Scientist: The target is an HPt domain-containing protein from Heliomicrobium: MSFVLSEAAASLMLTPEEFREALAIFFEEAENTLAGIDEALPNGDGKALKALLHDLKGSAFNFRVDDVGEMARSLEACALSGDLEQICRELPNLRGELARIKALVDL

The starting nanobody, numbered sequentially along its chain, is: QVQLVESGGGLVQAGGSLRLSCAASGISISSSLMAWYRQDPGKQRALVARINIKGNSLYDDSVKGRFTISRDNAKNTVHLQMNSLKPEDTAVYYCNALDLSTVRDYWGQGTQVTVSS

Modelled complex:
């Protein structure tokens, strides 16, 4: 548990209100990425999975949602090695962390 | 297509100055956090300076008082004024834009700064 709204906002030199606005966009984009992952998994599309998880990893770290960033990094590695079953098993944990942070910041 | 193009690097003697420029195209930097990073061979990129959308700046301790980041939203450029350069400032310097309106970040290709003793 490393996410603290005021510290994350300050690290980007934003007010909490400005940062919450950026986070709303982050969560919307994260949901789009997750939908893409849901489409790619049954097709076995490892290239799409890698790209989607890479994007989520980058945006999560940029907005100090570091636990999601670390999860996305781990799942990106699974996509590279072809371990799609591991992605299926761990994706709910990533979704859970996104939901936790979203609730924590009242989004 | 978004591009960030760094310029202004080169070889300079210790104690000298350089001014790096980053020209952005394909995005407006007015909604972006802009930053300069530098990378030593074999190491990860490290933050040198960041400037927020309101123009407030943050610096790594090793460059405070010597480097100044500035933005010109009208020209879509960011600058890094580097004074009192030291051999340990030798690195490839990268421009970074974090676009708050899309949550995408972008990187330039880098410009080499070499400070000779």
């Amino acid at each position: 548990m490393s996410f603290v709204l005021s510290e994350a906002a300050a690290s980007l030199m934003l007010t909490p209100e400005e940062f919450r606005e950026a986070l709303a966009i982050f969560f919307e984009e994260a949901e789009n990425t997750l939908a893409g992952i849901d489409e790619a998994l049954p097709n076995g599309d490892g290239k799409a999975l890698k790209a989607l998880l890479h994007d989520l990893k980058g945006s999560a770290f940029n907005f100090r949602v570091d636990d999601v960033g670390e999860m996305a990094r781990s799942l990106e590695a699974c996509a590279l090695s072809g371990d799609l079953e591991q992605i299926c098993r761990e994706l709910p944990n990533l979704r859970g962390e996104l939901a936790r942070i979203k609730a924590l910041v009242d989004l | 297509q978004v591009q960030l193009v760094e310029s202004g690097g080169g070889l300079v003697q210790a104690g000298g100055s350089l001014r790096l420029s980053c020209a952005a195209s394909g995005i407006s930097i007015s909604s972006s956090l802009m930053a300069w990073y530098r990378q030593d061979p074999g190491k990860q990129r490290a933050l040198v300076a960041r400037i927020n959308i309101k123009g407030n700046s943050l610096y790594d301790d090793s460059v405070k008082g010597r480097f100044t980041i500035s933005r010109d939203n009208a020209k879509n450029t960011v600058h890094l004024q580097m004074n009192s350069l030291k051999p340990e400032d030798t690195a490839v310097y990268y421009c970074n834009a974090l676009d708050l309106s899309t949550v995408r970040d972008y990187w330039g290709q880098g410009t080499q700064v070499t400070v000779s003793s």

Colleague: Every structure and outcome here is computed rather than measured.

Scientist: True or false: L33N+L100F strengthens predicted binding to the target.

Colleague: False; predicted binding gets weaker. The binder's Leu33, in CDR1, rests against target Leu12, and its Leu100, in CDR3, against target Phe63. One becomes polar and the other bulkier, and the candidate has no reliable pose. Either edit could be responsible.

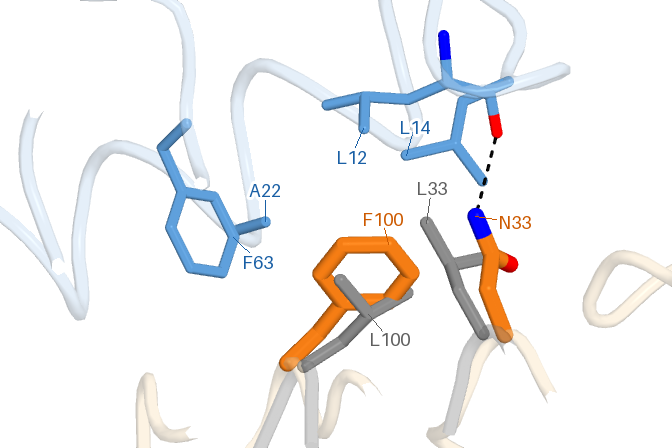
L33N+L100F near target Leu12, Leu14, Ala22 and Phe63, with old side chains gray, new ones orange and target residues blue. These views use one predicted model apiece and draw its polar contacts as dashes; the description keeps to bonds found in a majority of the models.

Scientist: Give me a call on L98H: keep, cut, or indifferent?

Colleague: Cut; predicted binding worsens sharply. Leu98, in the binder's CDR3, lies against target Asn62 and Phe63. With histidine, the complex cannot be placed confidently. A polar ring is probably a poor substitute for leucine beside that phenylalanine.

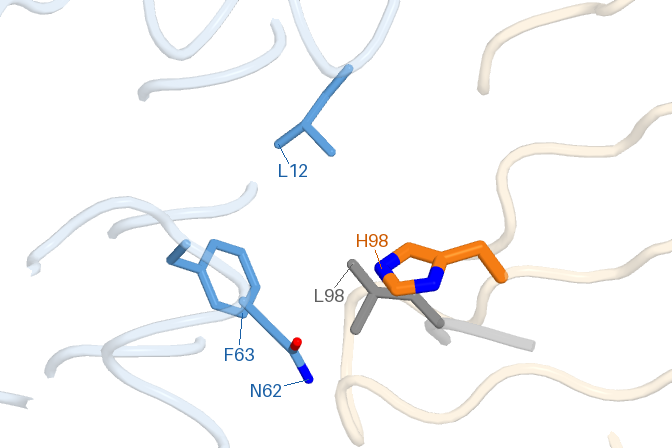
L98H near target Leu12, Asn62 and Phe63.

Scientist: Is predicted binding lower or higher after L33F+L98F+R104Y?

Colleague: Much lower. The binder's Leu33 and Leu98 normally meet target Leu12, Asn62 and Phe63, while its CDR3 Arg104 only grazes target Asp55. No dependable pose remains. The aromatic rings may crowd the interface, but their effects cannot be separated.

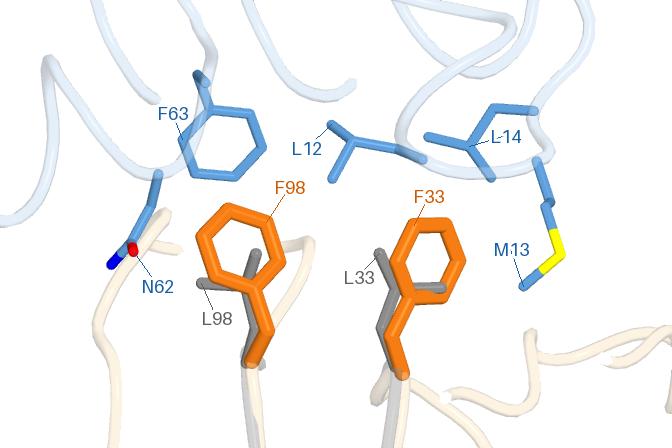
L33F and L98F laid onto the earlier pose, near target Leu12, Met13, Asn62 and Phe63.

Scientist: How would R50K change the binder's engagement with the target?

Colleague: It leaves predicted engagement about the same, so the parent sequence stays. The binder's Arg50, in CDR2, lies against target Met13, close to the similarly charged target Arg64. Lysine keeps the Met13 contact and hydrogen-bonds to the backbone of target Ser11. Either long, positive side chain seems to serve.

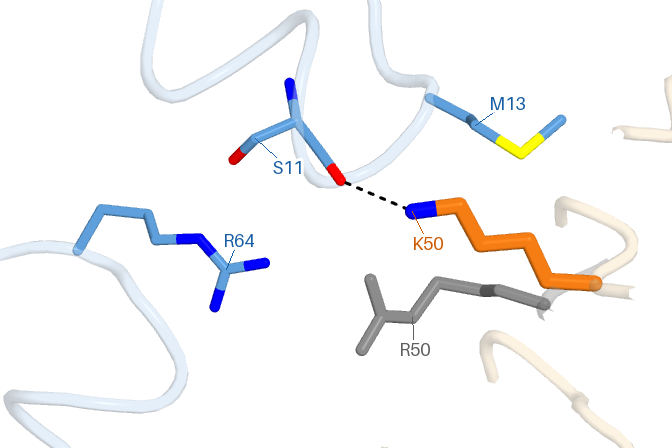
R50K near target Ser11, Met13 and Arg64.

Scientist: Does the S57L candidate bind more tightly than the parent sequence?

Colleague: No, it is predicted to bind less tightly. Ser57, in the binder's CDR2, only brushes target Met13, and leucine leaves the pose uncertain. So light a contact does not explain the loss.

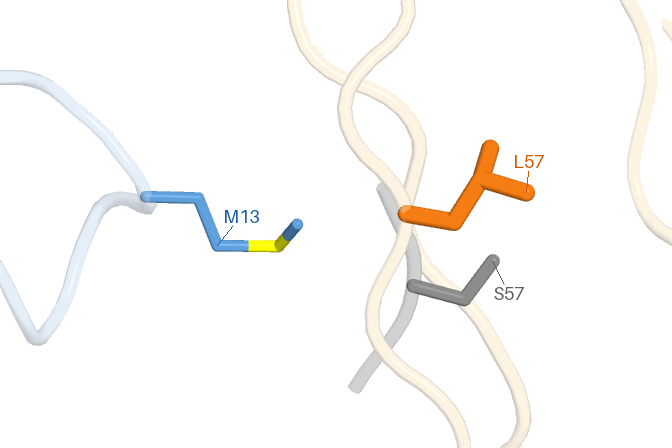
S57L near target Met13.

Scientist: True or false: with N56G, the binder no longer binds as well as the parent sequence.

Colleague: False; it is predicted to bind about as well, and the edit is not carried forward. Asparagine and glycine both just skim target Met13 from CDR2, so this side chain appears to contribute little.

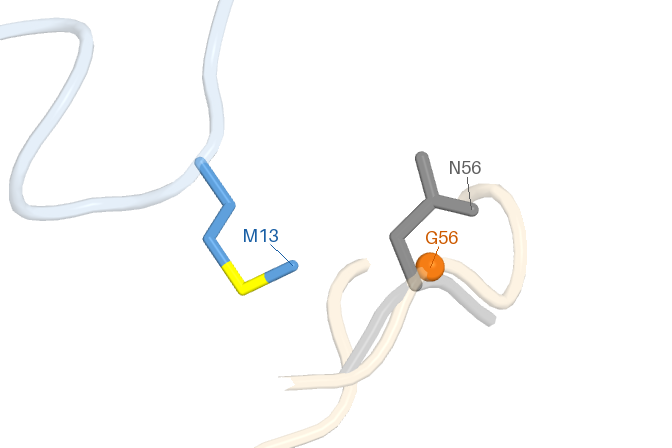
N56G near target Met13.

Scientist: True or false: L98R strengthens predicted binding.

Colleague: False; predicted binding weakens. The binder's Leu98 contacts with target Asn62 and Phe63 give way to an uncertain pose. Arginine would bring charge to a partly hydrophobic patch. Together with the histidine result, this suggests a preference for a nonpolar side chain here.

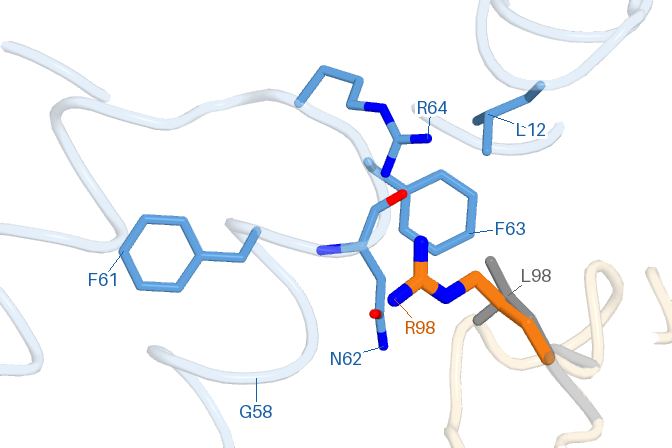
L98R laid onto the earlier pose, near target Asn62, Phe63 and Arg64.

Scientist: Keep, cut, or indifferent on L100G?

Colleague: Cut; predicted binding is far worse. Glycine removes the binder side chain that leans on target Phe63, and no convincing pose emerges. Lost hydrophobic packing is a likely cause, perhaps with added flexibility in CDR3.

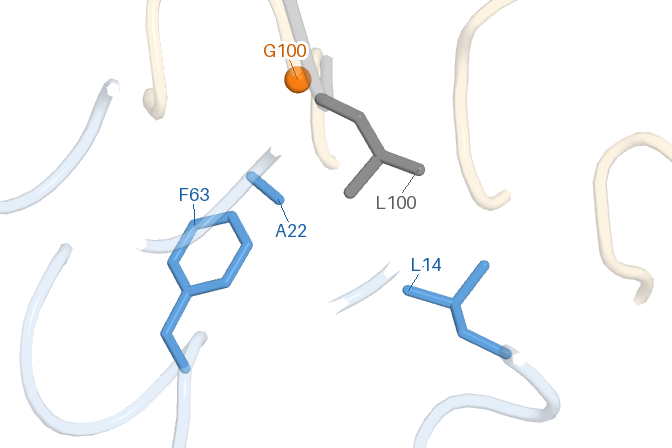
L100G laid onto the earlier pose, near target Leu14, Ala22 and Phe63.

Scientist: Is predicted binding lower or higher after R104K+D105E?

Colleague: Higher, and this candidate becomes the parent sequence. In the binder's CDR3, Arg104 grazed target Asp55, whereas Lys104 has no consistent partner. Glu105 lies against target Asn62, as Asp105 did. Its longer reach might suit that polar neighbor, but the contacts neither explain the gain nor single out an edit.

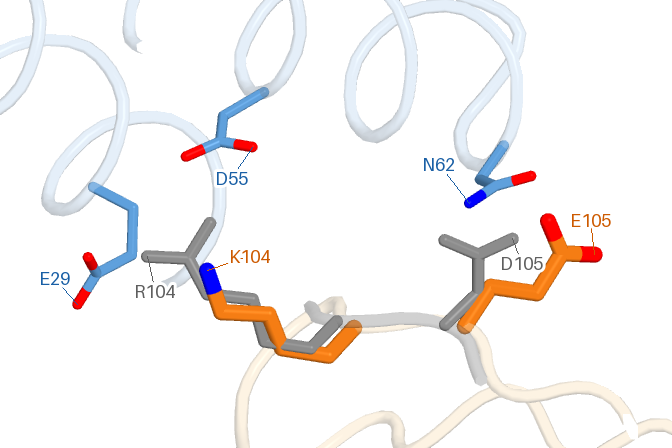
R104K+D105E near target Glu29, Asp55 and Asn62.

Scientist: How would L58F+L100F change engagement?

Colleague: It greatly weakens predicted engagement. In the parent sequence, CDR2's Leu58 touches target Met13, and Leu100 meets target Leu14 and Phe63. With both enlarged, the pose is unreliable. Crowding is possible, though neither edit can be blamed individually.

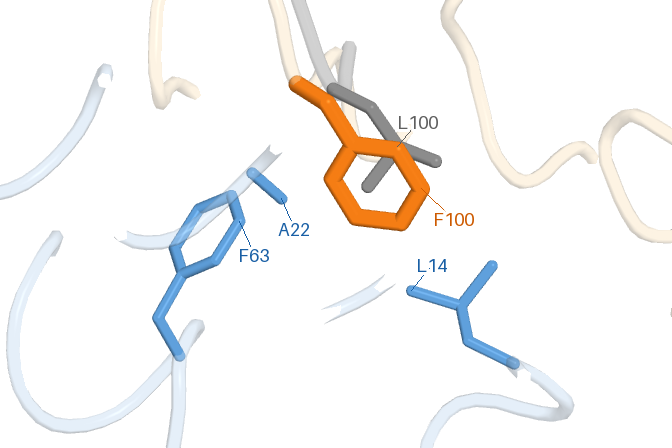
L100F near target Leu14, Ala22 and Phe63.

Scientist: Does the L58E candidate bind more tightly than the parent sequence?

Colleague: Yes, it is predicted to bind more tightly, and the edit is carried forward. The binder's Glu58 rests on target Met13 just as leucine did, presumably through its methylene groups. Its negative charge might offset nearby positive ones, but no new salt bridge to the target accounts for the gain.

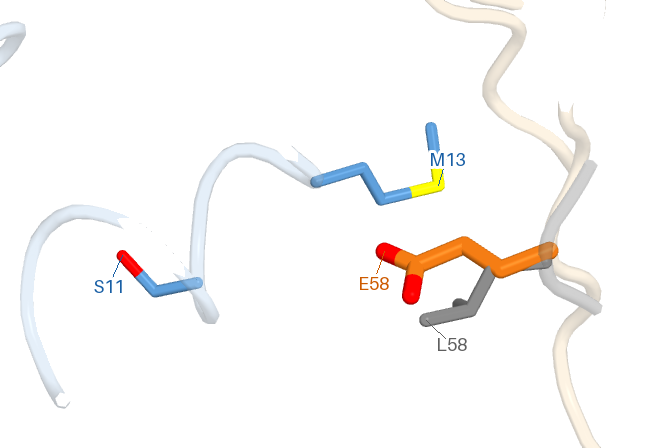
L58E near target Ser11 and Met13.

Scientist: True or false: with R50W+I51M+N52D, the binder no longer binds as well as the parent sequence.

Colleague: True; it is predicted to bind far less well. In the parent's CDR2, Arg50 hydrogen-bonds to the backbone of target Ser11 and Asn52 to that of target Met13. Both also press against Met13, while Ile51 makes no lasting contact. The candidate has no trustworthy pose. Tryptophan's bulk and aspartate's inability to donate a side-chain hydrogen bond are both suspects.

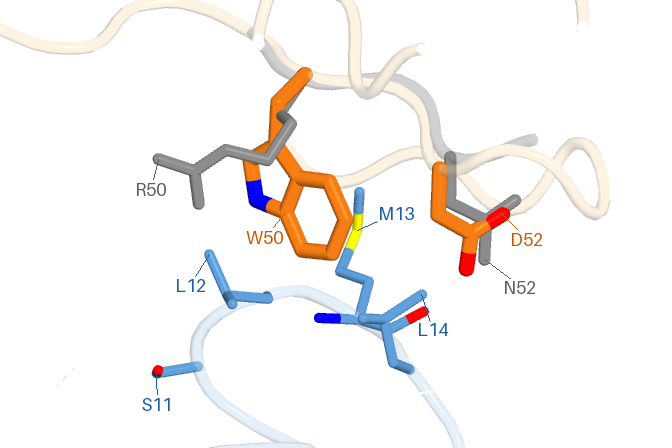
R50W and N52D laid onto the earlier pose, near target Ser11, Leu12, Met13 and Leu14.

Scientist: True or false: R50S strengthens predicted binding.

Colleague: False; predicted binding gets much weaker, and the pose becomes uncertain. Serine removes the binder's positive charge near target Arg64, but is probably too short to reach the target's Ser11 backbone or cover its Met13. Lysine does both, which would explain why it is tolerated.

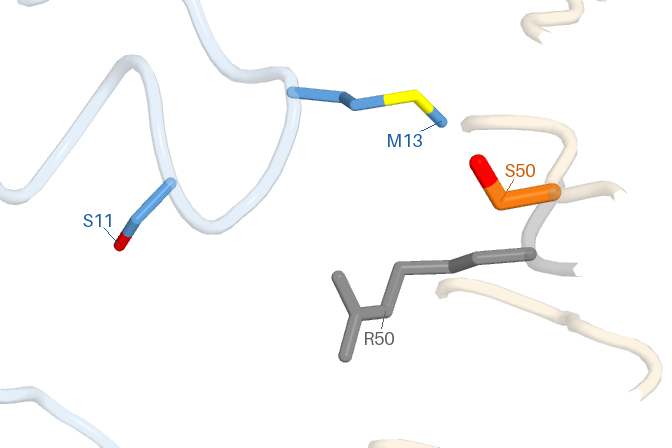
R50S near target Ser11 and Met13.

Scientist: What is your call on K54G+L100V?

Colleague: Cut; predicted binding drops steeply. Glycine loses the salt bridge between the binder's CDR2 Lys54 and target Glu18. Leu100 now reaches target Leu14, Ala22 and Phe63, but the shorter valine retains only Phe63. Either loss could matter.

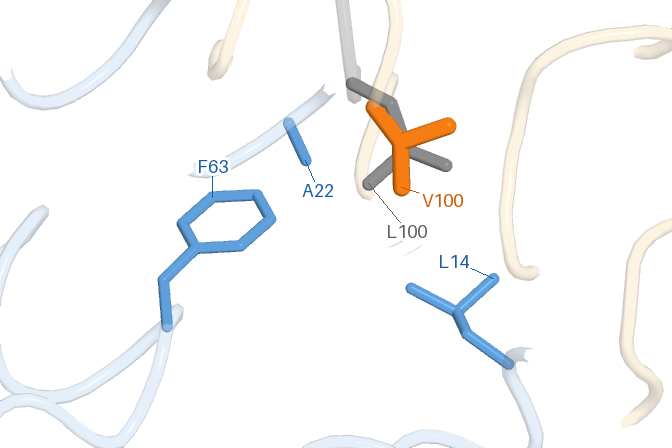
L100V near target Leu14, Ala22 and Phe63.

Scientist: Is predicted binding lower or higher after I53K+N56D+V103A?

Colleague: Higher, so all three edits join the parent sequence. In the binder's CDR2, position 53 has no stable target contact before or after, and position 56 still just grazes target Met13. In CDR3, Ala103 keeps valine's contacts with target Ile25, Phe26 and Phe63 but gives up Glu29. Binder Glu105 also gains a hydrogen bond to target Asn62. The smaller alanine may let the loop settle better, though its share is not isolated.

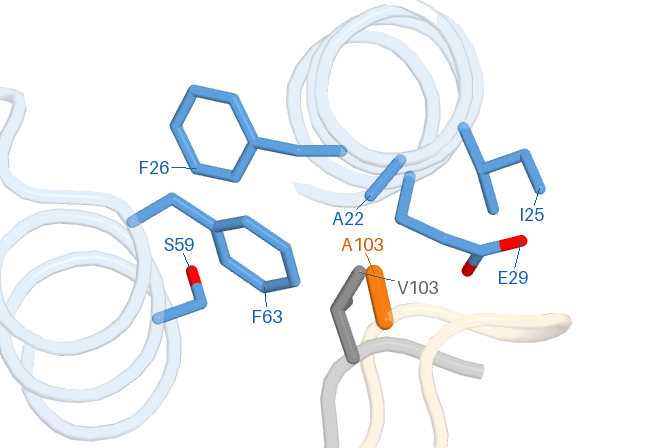
V103A near target Ile25, Phe26, Glu29 and Phe63.

Scientist: How would L100F alone change engagement?

Colleague: It strengthens predicted engagement and is carried forward. The binder's Phe100 keeps leucine's contacts with target Leu14, Ala22 and Phe63, and extends to target Leu12. The broader ring seems to fill this hydrophobic patch better. Its earlier losses may reflect the accompanying edits or the different parent sequences.

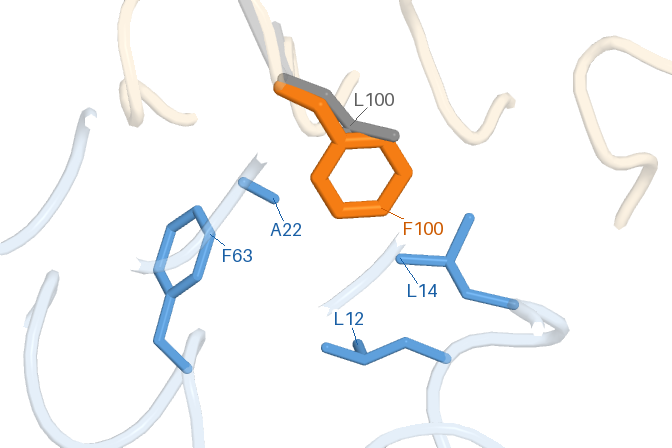
L100F near target Leu12, Leu14, Ala22 and Phe63.

Scientist: Does the D56S candidate bind more tightly than the parent sequence?

Colleague: No, about as tightly in the prediction, so Asp56 stays. Serine brushes target Met13 just as aspartate does. Binder Lys54 regains its salt bridge with target Glu18, without a clear overall benefit.

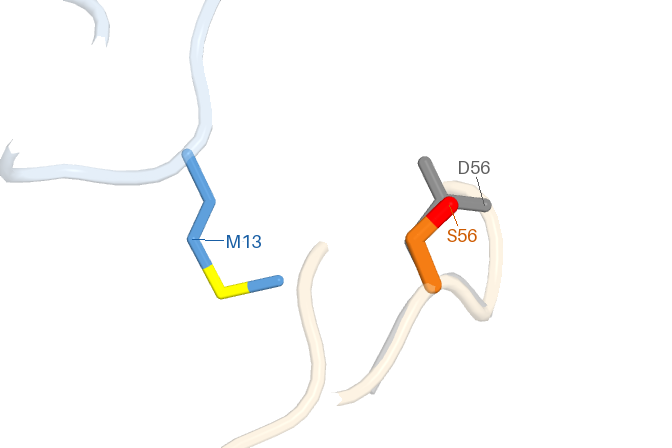
D56S near target Met13.

Scientist: Which design comes out best overall?

Colleague: The one carrying I53K+N56D+L58E+L100F+V103A+R104K+D105E. It has a confidently modelled interface and is predicted to bind far better than the starting nanobody. Its sequence is: QVQLVESGGGLVQAGGSLRLSCAASGISISSSLMAWYRQDPGKQRALVARINKKGDSEYDDSVKGRFTISRDNAKNTVHLQMNSLKPEDTAVYYCNALDFSTAKEYWGQGTQVTVSS

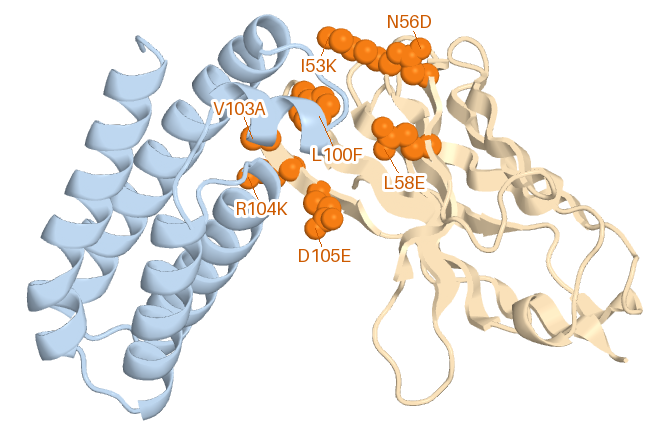
The whole final complex, with the target pale blue, the binder pale orange and side chains that differ from the start as orange spheres.

Scientist: What does this target want from a binder?

Colleague: The predictions favor nonpolar CDR3 side chains around target Phe63: leucine at 98, a large hydrophobe at 100, with phenylalanine doing best in the final setting, and a small one such as alanine at 103. Beside them, binder Glu105 hydrogen-bonds to target Asn62, and in the final complex binder Lys104 forms a salt bridge with target Glu29.

Around target Met13, they favor a long, positive side chain at binder position 50 to reach the target's Ser11 backbone, and glutamate over leucine at 58. Binder Asn52 supplies a hydrogen bond to the target's backbone, and binder Leu33 covers target Leu12 and Met13, though neither is changed in isolation. Binder position 56 appears tolerant.

In the binder, the predictions argue against histidine or arginine at 98, leucine at 57, and stripping back the side chain at 50 or 100. Candidates that introduce several aromatic rings at once also fare poorly.